# Shaping a minibinder for a halobacterial acetyltransferase

The target is a GNAT family acetyltransferase from Halobacteria, possibly just one domain of the full protein.

Target sequence: MTLENTERHDGTTTATTEDGETVYLNLEETKSGTEHPFFVTYSDEAEENRYGYYCSNCGSLKTTRDAQDHIECTECGNVHTPKSAESYDDSYL

Starting binder, 67 residues in three helices: SFNFLAVVIREVKTMSKEELREFIKITEEMLEEMERQGADSEEDRKIRRQLMLALLLAEYRLKKKEQ

The two are predicted to dock like this:
Amino acid sequence: MTLENTERHDGTTTATTEDGETVYLNLEETKSGTEHPFFVTYSDEAEENRYGYYCSNCGSLKTTRDAQDHIECTECGNVHTPKSAESYDDSYL
Amino acid sequence: SFNFLAVVIREVKTMSKEELREFIKITEEMLEEMERQGADSEEDRKIRRQLMLALLLAEYRLKKKEQ
């Protein structure tokens, strides 16, 4: 289920989970996506507790992150490939 | 497909206050036009989301520059 309840409120951007919980988007913490960027989200306004990611392509908070720090939106298939996976570079050979 | 928000994320980092104010104005006008047209398809909702996020990001950057 896609959540689209982002609100413009004094520079604070929030979204609501399917369970009715408020998450906070940090608009400066982004990850590239194959479609559109992901934004880092927190469960608290002070941004002390990471929640996950917001997919800007479809507005979903449903993402997975694997052991290689790939991020995928399970609703639309938007994907982030981390640069650390690219820092091991065979092109020197 | 055009990755508008990725471009905005990169470009707002170097915009002046005046450029940010103009970008905000233009973006608000686009959102208002979408509302007047009753733009409500799935594709329209995706576009509106991108414009809303671009607007929020630009307003955040402008607020930082004014501090």

The target's site is mostly loops, with a few strand residues. Leu27, Pro37, Phe39 and Tyr54 offer hydrophobic surface, Arg8 and Glu28 offer charges, and the loop from Ser56 to Gly59 offers backbone for hydrogen bonds. The binder meets it mainly through helices 1 and 3.

All structures and outcomes here are computed, not measured. Each round mutates the current lead, the best design so far.

## Round 1

What does p.Met52Val/p.Tyr60His do to the starting binder?

Prediction: The calculation favors the pair, and this variant becomes the current lead.

Both sit in helix 3. Like the tyrosine before it, His60 touches and hydrogen-bonds to target Glu28, but it also rests against target Leu27. Position 52 has no lasting target contact before or after. The smaller ring may fit better, though neither mutation is tested alone.

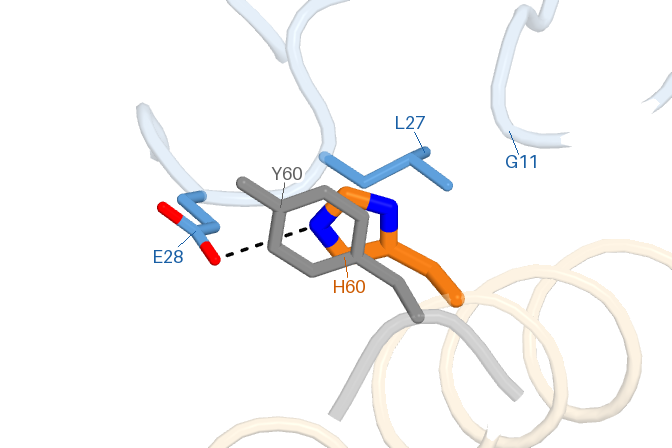
Binder p.Tyr60His, old side chain in gray and new in orange, with target Gly11, Leu27 and Glu28 in blue. Dashes in these pictures mark polar contacts in a single prediction; the text goes by what most predictions agree on, which may be fewer bonds.

## Round 2

How does p.Ile9Thr fare in helix 1?

Prediction: It is strongly disfavored, so Ile9 stays.

The isoleucine lies against target Thr30 and Pro37, whereas threonine only grazes Thr30. A smaller, more polar side chain probably leaves this patch poorly covered.

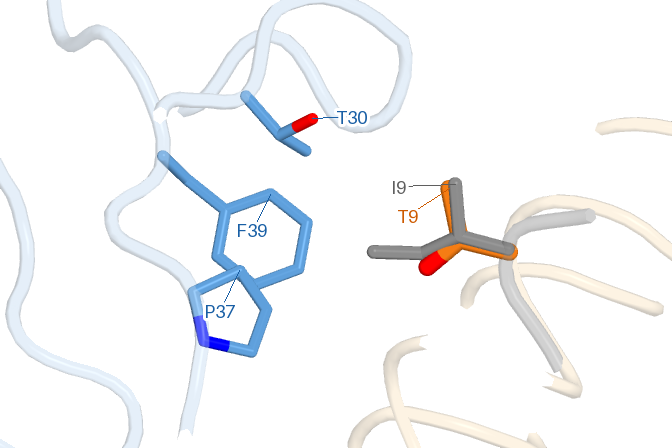
Binder p.Ile9Thr beside target Thr30, Pro37 and Phe39.

## Round 3

What follows from p.Arg49His/p.Glu59Arg/p.Lys64His in helix 3?

Prediction: The calculation heavily disfavors the trio, and the lead stands.

In the lead, Arg49 hydrogen-bonds to the backbone of target Asn57 and Cys58, while binder Glu59 and Lys64 form salt bridges with target Arg8 and Glu28, respectively. The variant cannot be placed reliably on the target. Disturbing all three polar links may be too much, but their separate costs are unknown.

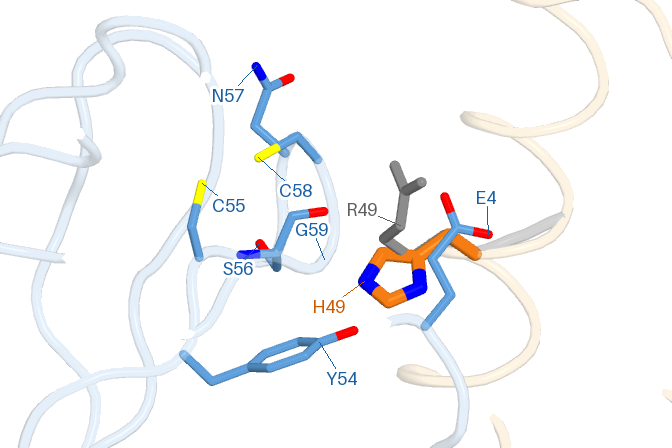
Binder p.Arg49His, overlaid on the lead's pose, with target Glu4 and Tyr54 through Gly59.

## Round 4

Where does p.Ala6Lys/p.Glu59Trp take the design?

Prediction: This variant is strongly disfavored and is set aside.

Lys6 in helix 1 only brushes target Pro37, as alanine does. Trp59 still touches target Arg8 but cannot form glutamate's salt bridge, and binder Asn3 loses its hydrogen bond to target His36. These changes do not establish which mutation does the damage.

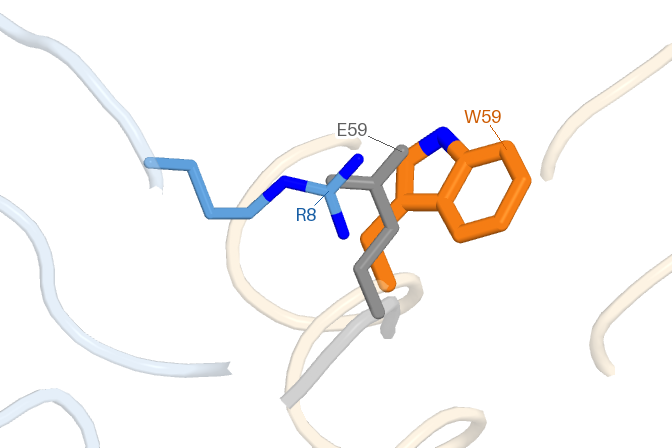
Binder p.Glu59Trp next to target Arg8.

## Round 5

What is the effect of p.Arg49Met/p.Leu57Ile?

Prediction: The pair is disfavored, and neither mutation is kept.

Met49 lies along the target's Ser56 to Gly59 loop but lacks arginine's hydrogen-bond donors, a plausible cost. Further along helix 3, Ile57 keeps leucine's contact with target Phe39 and loses the one with Leu27, which may also contribute.

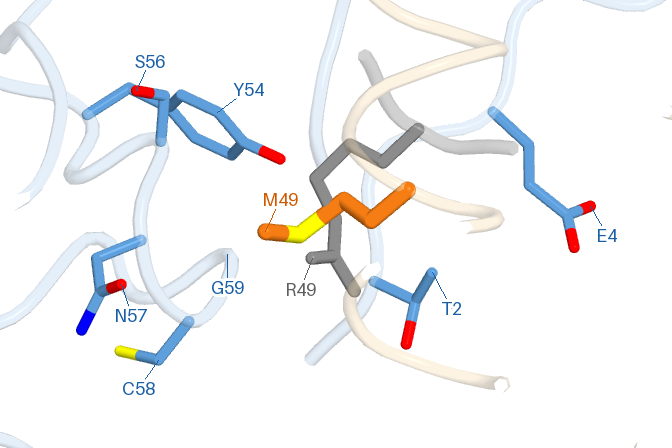
Binder p.Arg49Met with target Glu4, Tyr54 and Ser56 through Gly59.

## Round 6

How does the calculation treat p.Leu56His?

Prediction: It comes out about level, and the lead retains Leu56.

Leucine here in helix 3 leans on target Arg8. Histidine does too, while also reaching target Thr6 and hydrogen-bonding to Thr13. The cost of taking a polar ring out of water may cancel those gains.

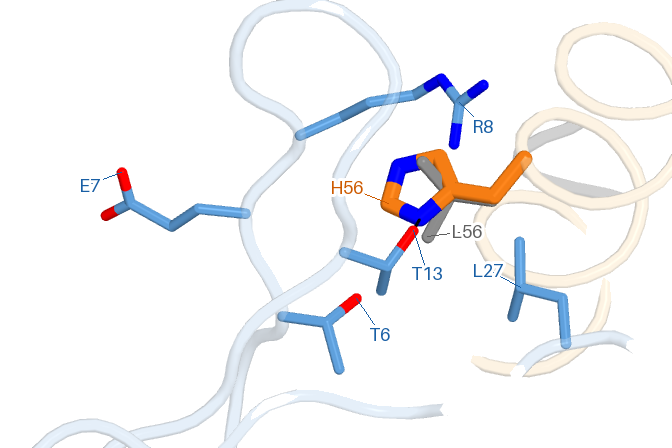
Binder p.Leu56His among target Thr6, Arg8 and Thr13.

## Round 7

What happens with p.Ala6Tyr/p.Arg49Asn/p.Glu59Tyr?

Prediction: The combination is disfavored by a wide margin and is dropped.

Tyr6 reaches target Ser32, His36 and Pro37 and hydrogen-bonds to the Gly33 backbone. However, the short Asn49 loses arginine's backbone hydrogen bonds, and Tyr59 meets target Arg8 without a salt bridge. The whole binder shifts, so the cause is hard to assign, though losing hold of the target loop is a candidate.

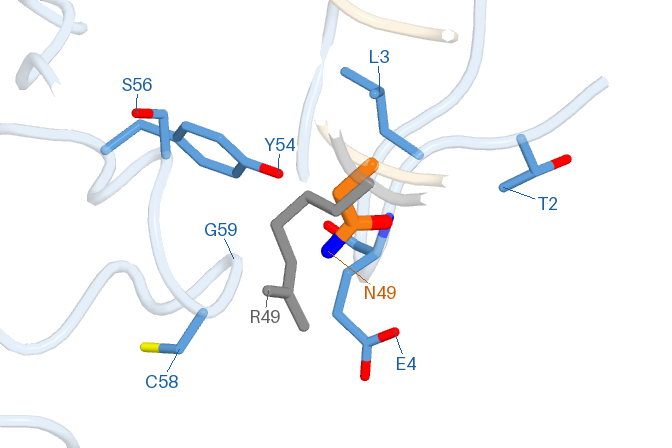
Binder p.Arg49Asn near target Leu3, Glu4, Cys58 and Gly59.

## Round 8

How does p.Phe23Met/p.Ala54Gly/p.Leu57Met compare with the lead?

Prediction: It is favored, and all three mutations carry forward.

Met57 covers target Leu27 and Phe39, as leucine does. Binder positions 23, in helix 2, and 54, in helix 3, have no persistent target contact in either form. The backbone of binder Phe2 gains a hydrogen bond to target His36, while binder Asn3 and Lys63 lose polar links to target Glu35 and Asp10. The contacts do not clearly explain the gain.

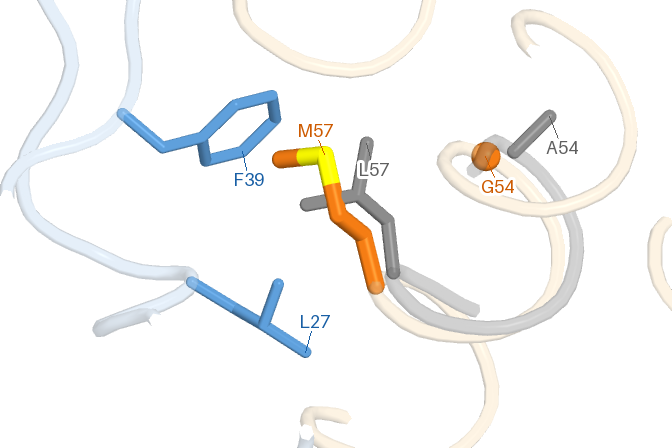
Binder p.Ala54Gly/p.Leu57Met with target Leu27 and Phe39.

## Round 9

What comes of p.Leu53Glu/p.Leu55Phe/p.Leu56Lys in helix 3?

Prediction: The calculation strongly disfavors it, leaving the lead unchanged.

The lead's Leu53 nestles against target Phe39, Tyr54 and Ser56, while its Leu56 rests on target Arg8 and its Leu55 skims that residue. No dependable arrangement emerges for the variant. Glutamate probably suits the aromatic patch poorly, and lysine may repel Arg8, but this round cannot separate the effects.

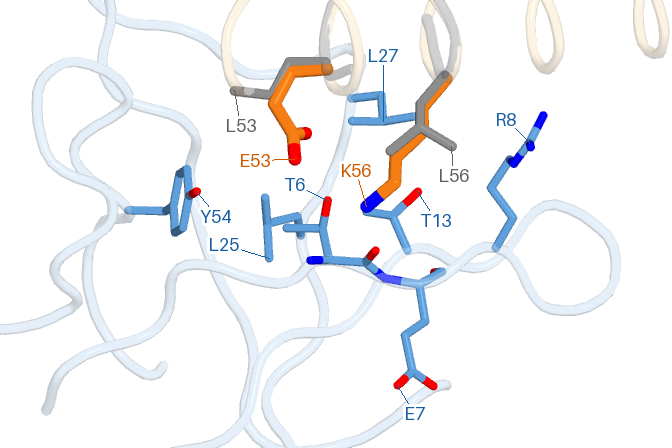
Binder p.Leu53Glu/p.Leu56Lys, overlaid on the lead's pose, with target Arg8, Thr13, Leu27 and Tyr54.

## Round 10

What does p.Leu53Ile change?

Prediction: The mutation is disfavored, so Leu53 remains.

Isoleucine keeps contact with target Phe39 and Ser56 but trades Tyr54 for Leu3, and binder Leu5 slips off target Phe39. Since the two side chains are the same size, shape is the likely issue: isoleucine branches closer to the backbone.

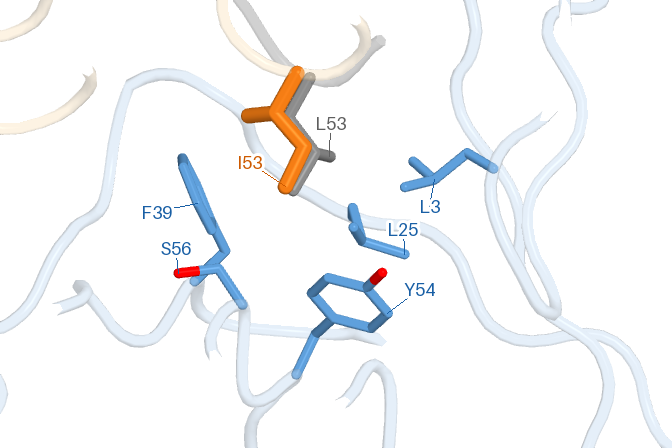
Binder p.Leu53Ile among target Leu3, Phe39, Tyr54 and Ser56.

## Round 11

How does the design respond to p.Glu59Gln?

Prediction: The calculation is essentially indifferent, and Glu59 stays.

The salt bridge to target Arg8 becomes a hydrogen bond. A neutral polar partner seems sufficient, suggesting that lost charge alone does not explain rounds 4 and 7.

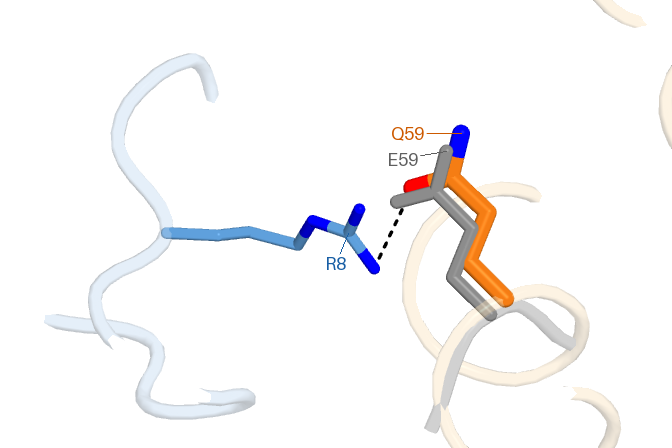
Binder p.Glu59Gln beside target Arg8.

## Round 12

What is the verdict on p.Leu55Arg/p.Met57Phe?

Prediction: Together they are strongly disfavored, and both are discarded.

Phe57 touches target Leu27 and Phe39, as methionine does, while Arg55 gives up leucine's faint contact with target Arg8. Binder Ile9 and Arg49 lose contact with target Thr30 and Ser56, respectively. The rigid ring may crowd the interface, or the new charge may be unwelcome near Arg8.

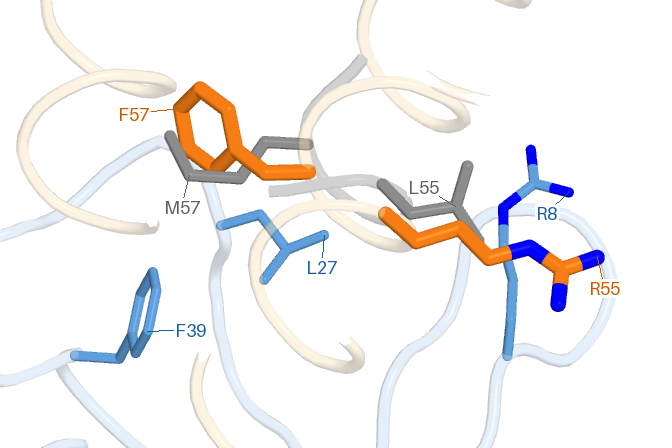
Binder p.Leu55Arg/p.Met57Phe with target Arg8, Leu27 and Phe39.

## Round 13

How does p.Leu5Ile play out in helix 1?

Prediction: The calculation disfavors it, and the lead keeps Leu5.

Either side chain sits on target Pro37 and Phe39, and binder Asn3 even regains its hydrogen bond to the backbone of target Glu35. The contacts leave this result unexplained.

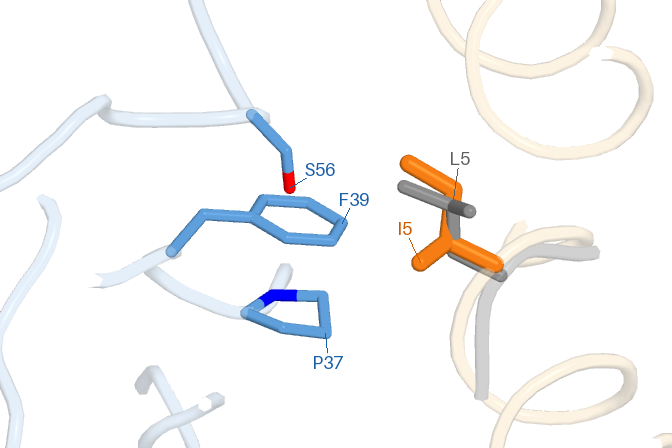
Binder p.Leu5Ile near target Pro37, Phe39 and Ser56.

## Round 14

What happens with p.Met57Val?

Prediction: Valine is favored and joins the current lead.

Though smaller, it still reaches target Leu27 and Phe39. Binder Val52 now meets target Leu3, and binder Lys64 settles against target Glu28. A compact side chain may let helix 3 seat more snugly.

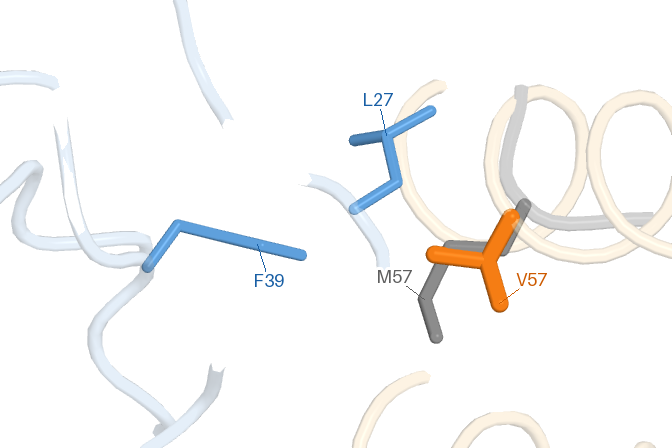
Binder p.Met57Val beside target Leu27 and Phe39.

## Round 15

Where does p.Ala6Val/p.Arg49Asn land?

Prediction: It is heavily disfavored, and the lead holds.

Val6 keeps alanine's contact with target Pro37. The lead's Arg49 runs along the target's Ser56 to Gly59 loop, hydrogen-bonds to its backbone and forms a salt bridge with target Glu4. Asn49 merely grazes target Leu3, Glu4 and Tyr54. That loss is the likelier cause, although it is not isolated.

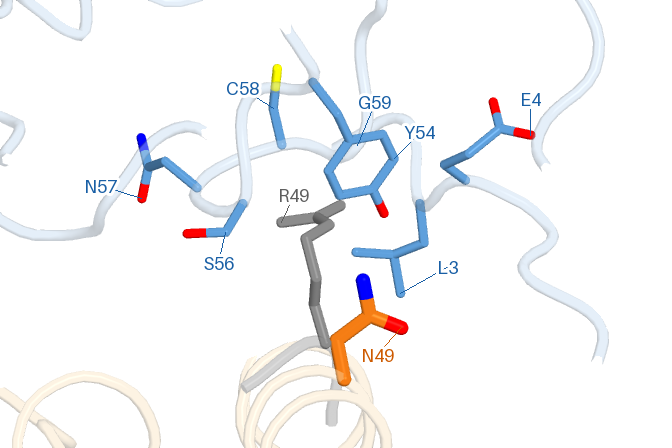
Binder p.Arg49Asn with target Leu3, Glu4, Tyr54 and Ser56 through Gly59.

## Round 16

How does p.Leu53Ala fare?

Prediction: The calculation strongly disfavors alanine, so leucine stays.

A methyl group cannot span target Phe39, Tyr54 and Ser56 as leucine does, and the variant finds no convincing placement. This suggests that binder Leu53 anchors the interface.

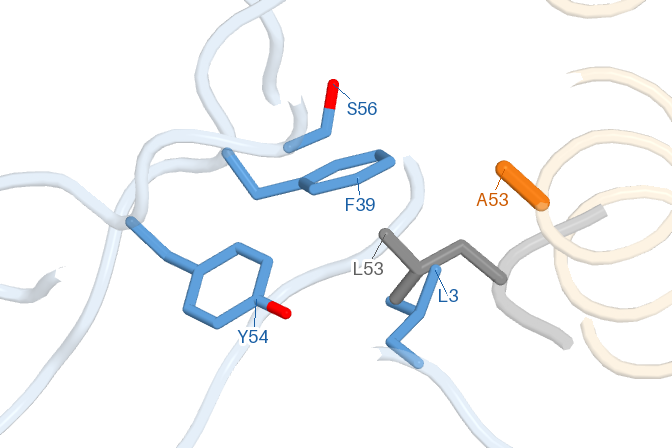
Binder p.Leu53Ala among target Leu3, Phe39, Tyr54 and Ser56.

## The best design

The lead from round 14 is best overall, differing from the start by p.Phe23Met/p.Met52Val/p.Ala54Gly/p.Leu57Val/p.Tyr60His. It is strongly favored over the starting binder, and its interface is predicted with confidence.

Final sequence: SFNFLAVVIREVKTMSKEELREMIKITEEMLEEMERQGADSEEDRKIRRQLVLGLLVAEHRLKKKEQ

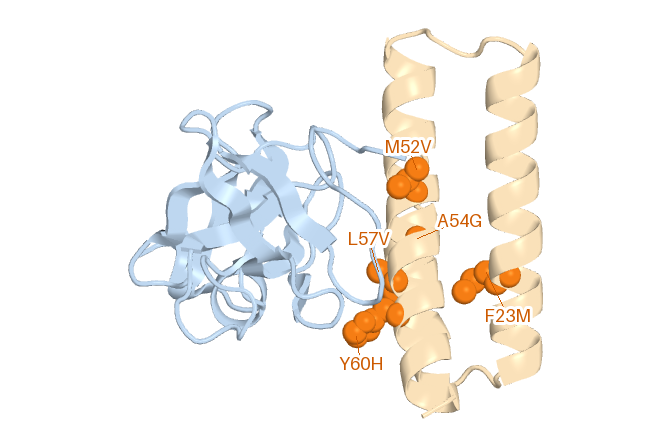
The final complex, with the target in pale blue, the binder in pale orange and side chains that differ from the start as orange spheres.

## What this target wants

The predictions favor a closely fitted hydrophobic center. Binder position 53 prefers leucine against target Phe39 and Tyr54, and position 57 prefers compact valine to methionine against target Leu27 and Phe39. From helix 1, Leu5 and Ile9 cover the surface around target Pro37.

Around that center, the favored designs keep Arg49, whose length and donors suit the target's Asn57 and Cys58 backbone. Every variant replacing it is disfavored, though each carries other mutations too. Binder His60 and Lys64 supply polar partners for target Glu28. There is more latitude near target Arg8, where the binder tolerates His56 or Gln59.

The predictions argue against shrinking binder Leu53, swapping Leu5 or Leu53 for isoleucine, or making Ile9 smaller and polar. More tentatively, since the evidence comes from combinations, they discourage a charge at 53, an aromatic ring at 57 or 59, and giving up arginine at 49.